User: The target is a NIPSNAP domain-containing protein: MIIERLTFHVKYGQGDALLGVIREFSKKFASELTGSNNGFRVCTDQTGPMFTVTWDTEFPNLKTWADFEEKSQSVFAREDWQAWFAKMQPLVERGERQLLSVVDM

The starting binder is a nanobody: QVQLQESGGGLVQAGGSLRLSCAASGNLDNVLLMGWYRQAPGKEREFVAGILDRGITVYADSVKGRFTISRDNAKNTVYLQMNSLKPEDTAVYYCAVRLDNPGNPIEGPYYWGQGTQVTVSS

A model of the two together, with the target as the first chain:
């Protein structure tokens, strides 16, 4: 089990705007992006004036992740996605990626 | 921009071997994945093998044990040694580089070579 964790660092004062943009993503794209993959989860820390958003996607293994990454490029080329991303991008200062191996306990 | 130059494709009989090479140039900061995808006629492009930024190698199940990916960091070149080739391996093989972009971790760009044909006759 692999978790791809994206961590977004939100601009000060933009927390509510980001929540609205995340909700729009959930309605428009999440089912399409999860329909060929494992679970998808978005969390926000809701603490202080700075938000950290964590977007986790589960994959059975790294080869499934690598195949999904290539296939998702067609979604990112679409005009509806680009319109959504244009709302999201100015709210975020930067992002980080981790590929995490789930330890079987 | 990243530029990719593939070589090493061709026609080979089943059970034979080929070695693909991919030389990368340009801005190679923040490479997440460097490797190979393939597309057979009438099929979607599929992952074959790759090397992650920390050197971890990844293989599709259909090629594991037969193909070996390696990297020469001094030359920014990745190699795919393909042994025990089967007719089912017939495809256009594309070298790919996936960059990580801290400003846009969702969309980070893929760069592609022009593709090299591998044909395995029975």
């Amino acid at each position: 089990m692999i978790i791809e964790r994206l961590t977004f660092h939100v601009k000060y004062g933009q927390g509510d705007a980001l929540l609205g943009v995340i909700r729009e993503f959930s309605k428009k794209f999440a089912s399409e992006l999860t329909g060929s993959n494992n679970g998808f989860r978005v969390c926000t820390d809701q603490t202080g004036p700075m938000f950290t958003v964590t977007w986790d996607t589960e994959f059975p293994n790294l080869k499934t992740w690598a195949d999904f990454e290539e296939k998702s490029q067609s979604v990112f080329a679409r005009e509806d996605w680009q319109a959504w991303f244009a709302k999201m991008q100015p709210l975020v200062e930067r992002g980080e990626r981790q590929l995490l191996s789930v330890v079987d306990m | 921009q990243v530029q990719l130059q593939e070589s090493g494709g061709g026609l080979v009989q089943a059970g034979g071997s080929l070695r693909l090479s991919c030389a990368a140039s340009g801005n190679l900061d923040n490479v997440l994945l460097m490797g190979w995808y393939r597309q057979a006629p009438g099929k979607e492009r599929e992952f074959v093998a790759g090397i992650l930024d920390r050197g971890i190698t990844v293989y599709a199940d259909s090629v594991k044990g037969r193909f070996t990916i390696s990297r020469d960091n001094a030359k920014n070149t990745v190699y795919l040694q393909m042994n025990s080739l089967k007719p089912e391996d017939t495809a256009v093989y594309y070298c790919a580089v996936r960059l990580d972009n801290p400003g846009n971790p969702i969309e980070g760009p893929y760069y592609w070579g022009q593709g090299t044909q591998v044909t395995v006759s029975s």

Where do they meet?

Reply: The binder's CDR3 loop reaches between the target's strands and helices. Binder Ile106 sits in an aromatic pocket lined by target Phe8, Trp55 and Trp84, while binder Pro102 and Pro105 follow the strand carrying target Gly95 and Arg97. The framework and other loops cover the target helix from Leu62 to Gln73. Numbering is sequential along each chain, not an antibody scheme. All structures and outcomes here are computed rather than measured.

User: Call the best design so far the template. Is the L32A, P102I mutant worse at binding than the template?

Reply: Yes, it is predicted to be far worse. Binder Leu32 rests against target Trp65 and Arg97, and Pro102 shares a backbone hydrogen bond with target Gly95. Shrinking the leucine and loosening the loop could both hurt, but the mutant has no reliable pose to inspect.

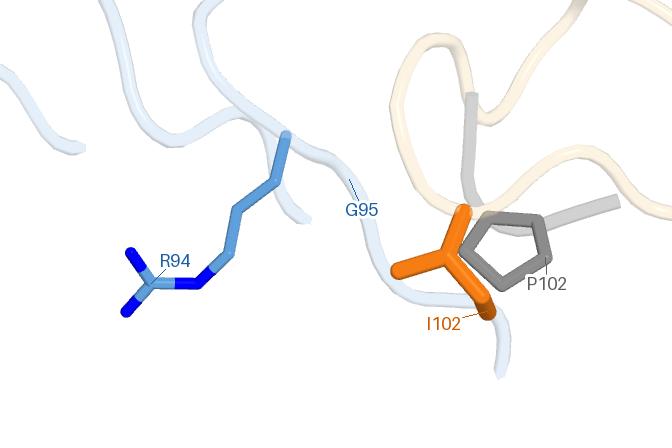
P102I near target Arg94 and Gly95, with the old side chain gray, the new one orange and target residues blue. Throughout, dashed lines are the polar contacts of just the one model drawn; a bond that most other predictions lack is treated as absent in the text.

User: Should P102S with I106V keep, gain or lose binding?

Reply: It is expected to lose a great deal. Serine removes proline's backbone restraint beside target Gly95, and valine shortens the side chain in the aromatic pocket. The mutant cannot be placed confidently, and neither mutation can be blamed alone.

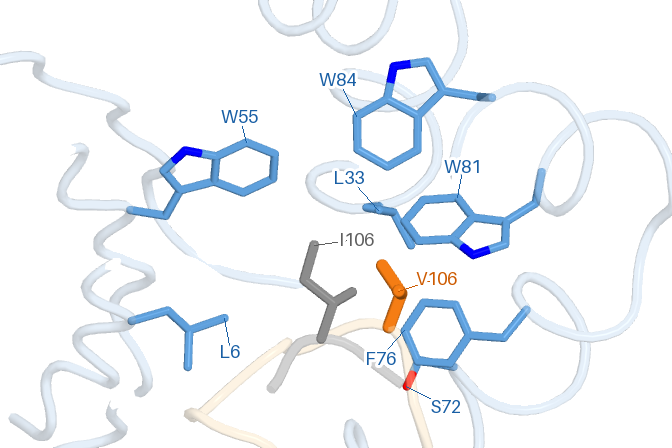
I106V, overlaid on the template's pose, among target Trp55, Phe76, Trp81 and Trp84.

User: True or false: the P102R, G103N, I106Q, Y110L mutant binds less tightly than the template.

Reply: True, far less tightly in the prediction. No dependable pose emerges. Glutamine would bring a polar amide into the greasy pocket, leucine replaces a ring lying on target Glu69, Glu70 and Gln73, and losing both proline and glycine may reshape the loop.

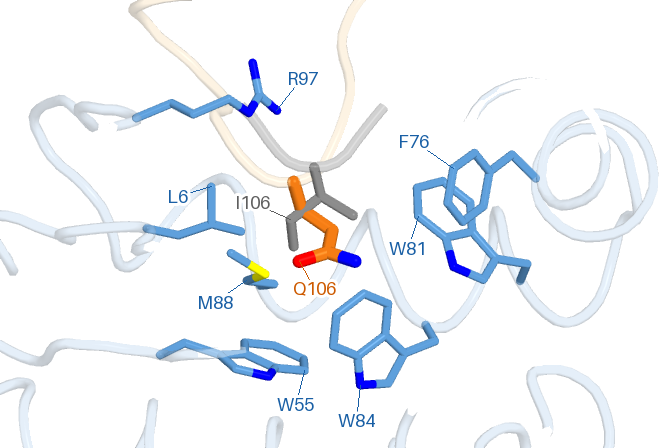
I106Q among target Trp55, Phe76, Trp81 and Trp84.

User: Does combining D53R, V58I, P105L and E107R make a better binder?

Reply: No, they are predicted to be on par, so the template stays. Binder position 53 makes no lasting contact either way, and Ile58 meets target Leu62 and Lys63 as valine does. Leu105 trades target Phe8 for Leu6 and Glu96, keeping its backbone bond to Arg97. Binder Arg107 still lies on target Phe76 and Trp81, but loses the Trp81 hydrogen bond and the Phe85 contact.

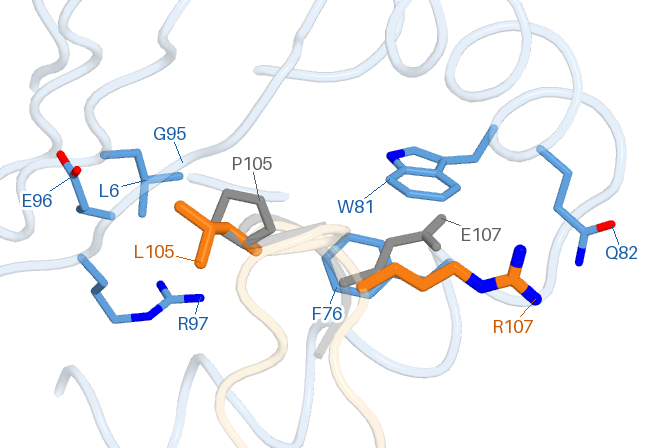
P105L and E107R with target Leu6, Phe76, Trp81 and Arg97.

User: Is P102L with Y110H worse than the template?

Reply: Yes, predicted binding is much weaker. Leucine may loosen the backbone that pairs with target Gly95, and histidine offers the target helix a smaller ring. Without a trustworthy pose, both ideas are inference.

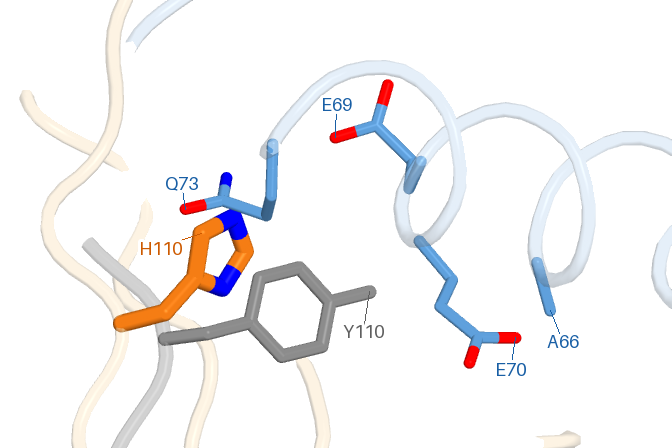
Y110H beside target Glu69, Glu70 and Gln73.

User: Is E107R with G108T expected to keep, gain or lose binding?

Reply: It is expected to gain, and becomes the template. Arg107 keeps only the packing on target Trp81, while Thr108 grazes target Glu69 and Arg97 as well as Gln73. Binder Pro105 gains target Leu6 and Glu96, and binder Ile106 leaves target Phe76 and Trp81. Replacing a flexible glycine may help the loop settle, though that mutation is not tested alone.

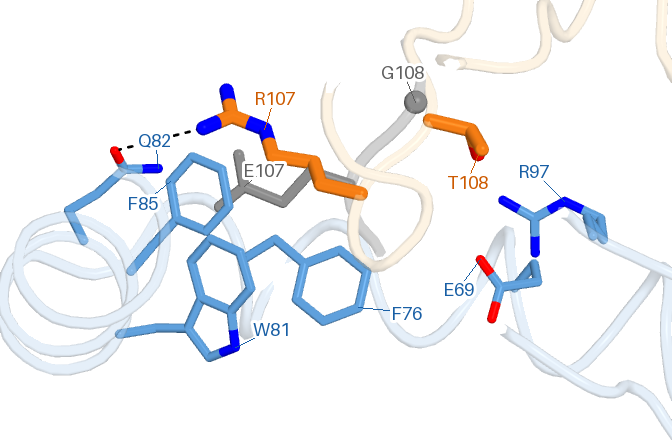
E107R and G108T with target Glu69, Trp81 and Arg97.

User: True or false: adding N104V and T108Y weakens binding.

Reply: True, and the computed loss is large. Binder position 104 moves from target Met88 to Phe85. The bulky Tyr108 gains hydrogen bonds to target Glu4 and Arg97, but binder Tyr110 loses its hold on target Glu70. The new contacts may come at a neighbor's expense.

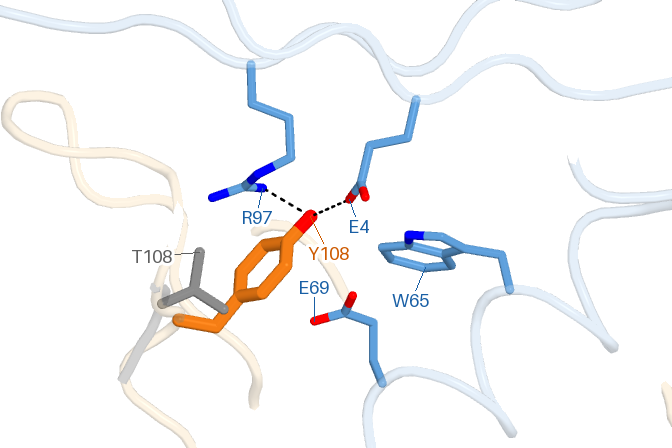
T108Y among target Glu4, Trp65, Glu69 and Arg97.

User: Is the L32F, P105I, I106V, Y110H mutant a better binder?

Reply: No, it is modelled as far poorer. These mutations disturb contacts with target Trp65, the strand, the pocket and Glu70 all at once. No convincing pose remains to show which matters most.

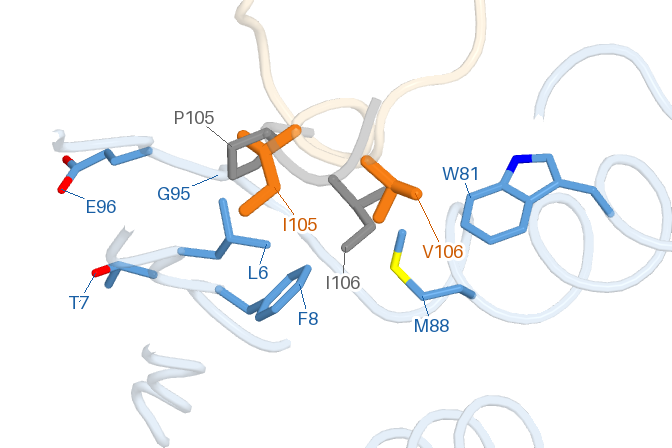
P105I and I106V near target Leu6, Phe8, Met88 and Gly95.

User: Is Y59F with R98S worse than the template?

Reply: No, predicted binding is comparable, and the template stays. Either ring at 59 only brushes target Lys63. Ser98 gives up arginine's salt bridges to target Glu4 and Glu69, but also removes a positive charge near target Arg97. Binder Thr108 gains hydrogen bonds to target Glu69 and Gln73, which may compensate.

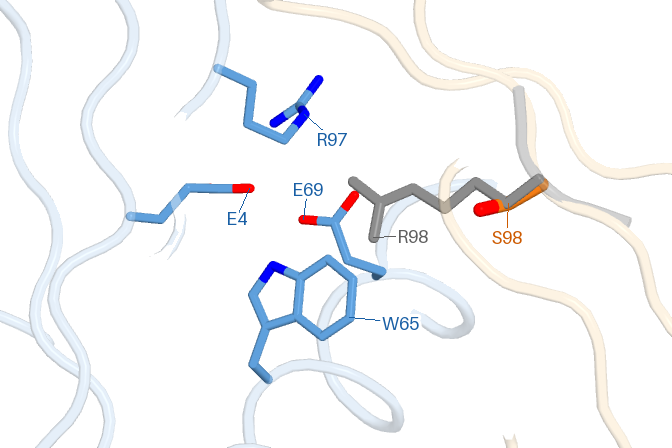
R98S with target Glu4, Trp65, Glu69 and Arg97.

User: Would V58L, Y59F, R98T and I106V together keep, gain or lose binding?

Reply: They are predicted to lose heavily. Leucine changes the shape against target Leu62 and Lys63, threonine cannot form arginine's salt bridges, and valine trims the pocket residue. The placement is too uncertain to identify a cause.

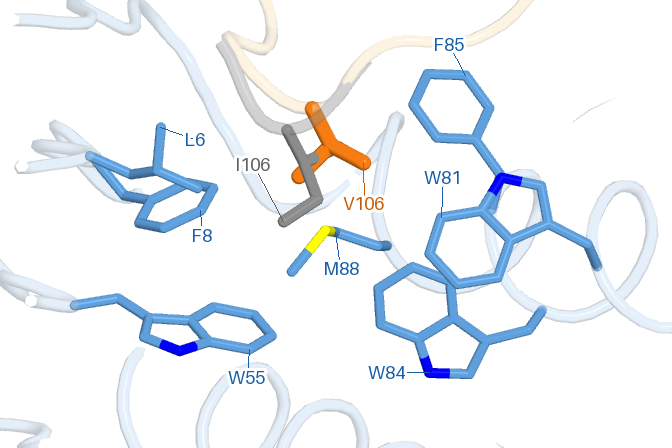
I106V among target Phe8, Trp55, Trp84 and Met88.

User: True or false: the R98K, P105M, T108Q mutant binds less tightly.

Reply: True, by a wide predicted margin. Lys98 keeps the salt bridge to target Glu69 but not Glu4, Met105 retains proline's contacts, and Gln108 only skims target Gln73. Binder Phe47, Arg107 and Tyr110 lose interactions with target Asp67, Trp81 and Glu70 respectively, suggesting a poorer overall fit.

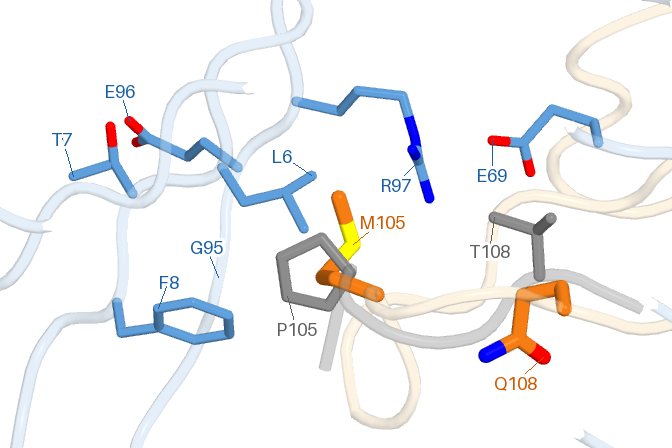
P105M and T108Q with target Phe8, Glu69, Gly95 and Arg97.

User: Does L33Y with I106K make a better binder?

Reply: No, a far poorer one is predicted. Binder Leu33 lightly touches target Trp65 and Ala66, where tyrosine might crowd. Lysine would bury a charge among target Phe8, Trp55 and Met88, a plausible cost, although no reliable pose confirms it.

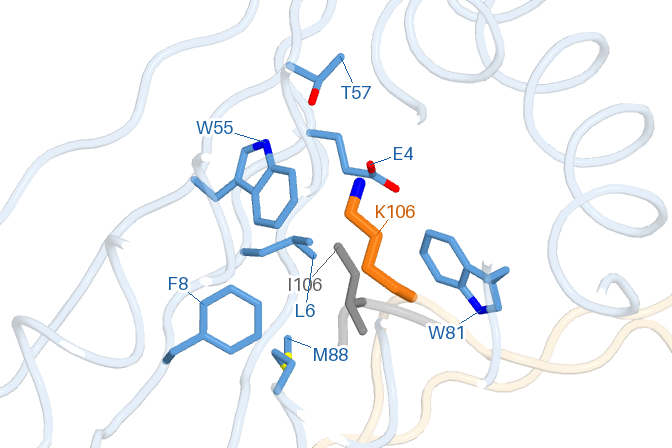
I106K among target Phe8, Trp55, Trp81 and Met88.

User: Is the L52G, D100H, P105H, Y110R mutant worse?

Reply: Yes, it is computed to be far worse, with no settled pose. Glycine removes the side chain covering target Leu62 and Trp65, and His100 lacks the negative charge that pairs with target Arg97. His105 and Arg110 also alter residues that lie against the strand and helix.

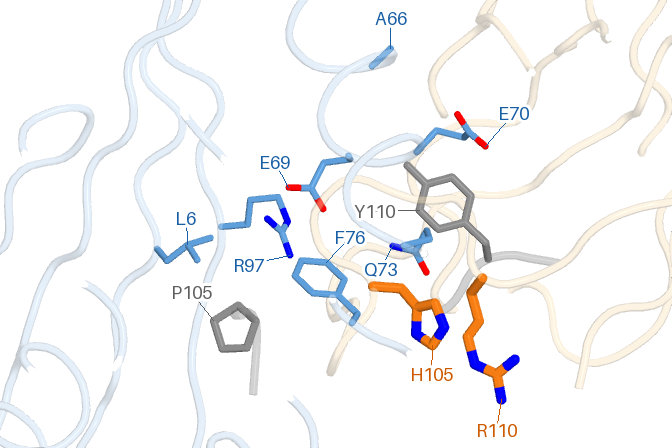
P105H and Y110R, overlaid on the template's pose, near target Leu6, Glu69, Glu70 and Arg97.

User: Should V58I, P109Y and Y110S keep, gain or lose binding?

Reply: They are expected to gain, and all enter the template. The larger Ile58 reaches target Trp65 as well as Leu62 and Lys63. Binder Tyr109 newly brushes target Gln73, and Ser110 hydrogen-bonds to it, giving up tyrosine's contacts with target Glu69 and Glu70. Binder Arg98 gains a salt bridge to target Glu70 while some framework hydrogen bonds disappear, so the benefit may lie in a general repositioning.

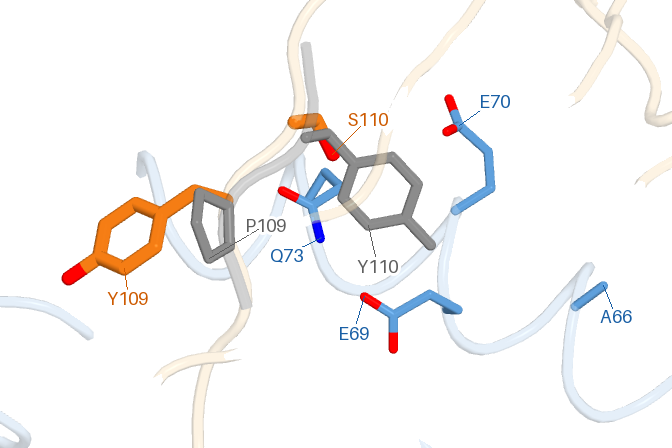
Y110S and P109Y beside target Glu69, Glu70 and Gln73.

User: True or false: D100E, T108S and S110F weaken binding.

Reply: True, predicted binding is weaker. Glu100 keeps the salt bridge to target Arg97, and Phe110 spreads over target Glu69, Glu70 and Gln73 in place of serine's hydrogen bond. Ser108 loses the hydrogen bonds that threonine makes to target Glu69 and Gln73 in this template, which may contribute.

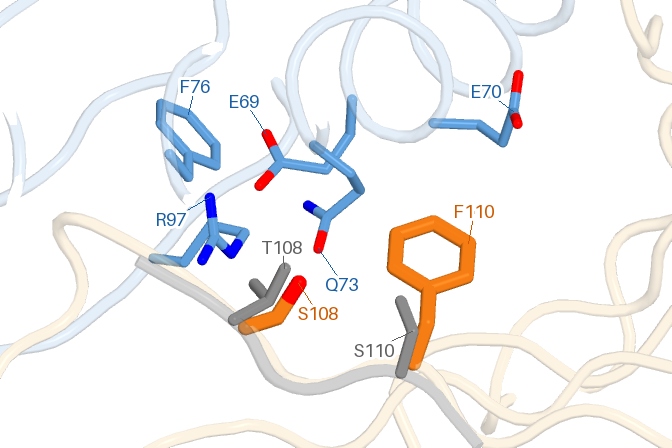
T108S and S110F with target Glu69, Glu70, Gln73 and Arg97.

User: Is the R98K, D100S, I106L, Y109N mutant a better binder?

Reply: No, it is predicted to be much poorer. Lys98 still pairs with target Glu70, and Leu106 still occupies the pocket. However, Ser100 reduces the salt bridge with target Arg97 to a hydrogen bond, Asn109 leaves the surface, and binder Asn104 loses target Met88 and Val92. The missing charge pair is one plausible cause.

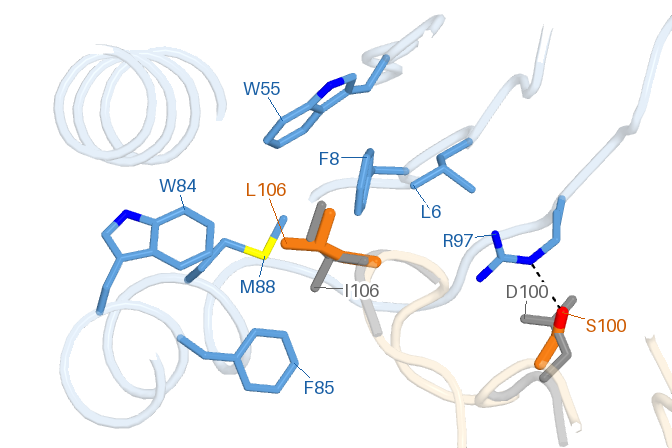
I106L and D100S with target Phe8, Trp55, Met88 and Arg97.

User: Is L32T with P105K worse than the template?

Reply: Yes, far worse in the prediction. Threonine offers target Trp65 less hydrophobic surface than leucine, and lysine brings a charge toward target Leu6 and Phe8. Either could hurt, but the mutant's position is unresolved.

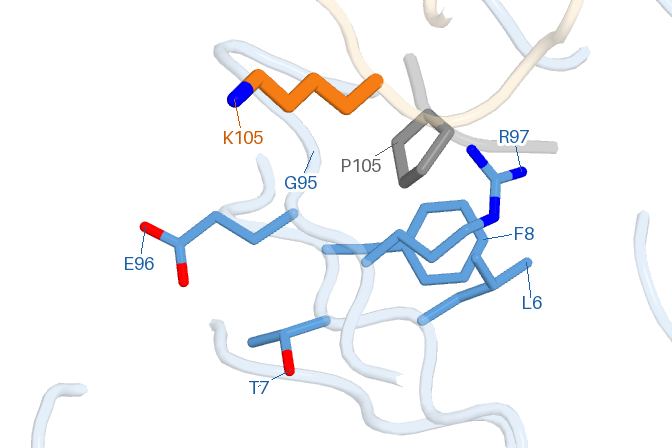
P105K near target Leu6, Phe8, Gly95 and Glu96.

User: Would R98D, G103S, I106V and S110F keep, gain or lose binding?

Reply: They are expected to gain, and are carried forward. Phe110 covers target Glu69, Glu70 and Gln73, where serine reaches only Gln73, and makes a backbone hydrogen bond to that glutamine. Val106 keeps isoleucine's pocket contacts, and Ser103 remains peripheral. Binder Leu33 gains packing on target Trp65, and binder Tyr37 regains its hydrogen bond to target Ala66. Asp98 loses the salt bridge to target Glu70 and sits near the like-charged Glu69, so its own contacts do not explain the gain.

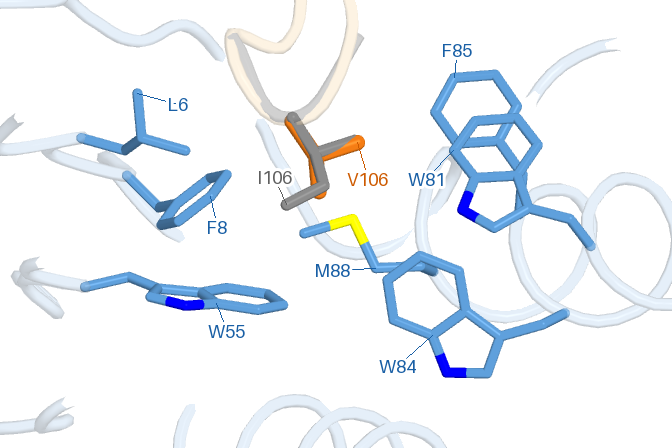
I106V among target Phe8, Trp55, Trp84, Phe85 and Met88.

User: Which design is best overall?

Reply: The one carrying V58I, R98D, G103S, I106V, E107R, G108T, P109Y and Y110F relative to the start. It has a confidently modelled interface and is predicted to bind far better than the starting nanobody.

Its sequence is: QVQLQESGGGLVQAGGSLRLSCAASGNLDNVLLMGWYRQAPGKEREFVAGILDRGITIYADSVKGRFTISRDNAKNTVYLQMNSLKPEDTAVYYCAVDLDNPSNPVRTYFYWGQGTQVTVSS

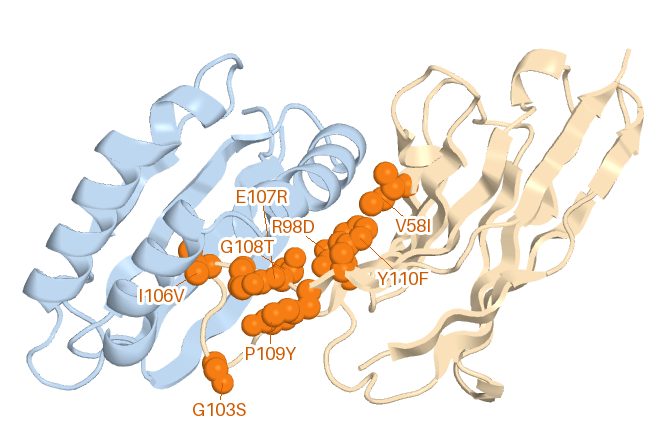
The final complex, with the target pale blue, the binder pale orange and side chains that differ from the start as orange spheres.

User: What does this target want from a binder?

Reply: The mutations all come in groups, so lessons about single positions are inferences. The predictions favor a branched hydrophobic residue at binder 106, facing target Phe8, Trp55, Trp84, Phe85 and Met88. Isoleucine fits, and valine depends on its company, appearing in both the best design and several poor ones.

Along the strand, they favor binder Asp100 paired with target Arg97, and binder Pro102 and Pro105 making backbone hydrogen bonds. Leucine at 105 is tolerated in one combination.

Along the helix, they favor binder Thr108 hydrogen-bonding to target Glu69 and Gln73, with phenylalanine at binder 110, though serine also features in an improved design. Binder Leu32, Leu52 and Ile58 provide hydrophobic cover around target Leu62 and Trp65, supported by the framework aromatics Tyr37, Phe47 and Trp112. Binder Arg107 lies against target Trp81, and a salt bridge from binder 98 appears dispensable.

The predictions disfavor combinations that replace binder Pro102 or Leu32, remove the charge at 100, enlarge 108, or put glutamine or lysine into the aromatic pocket.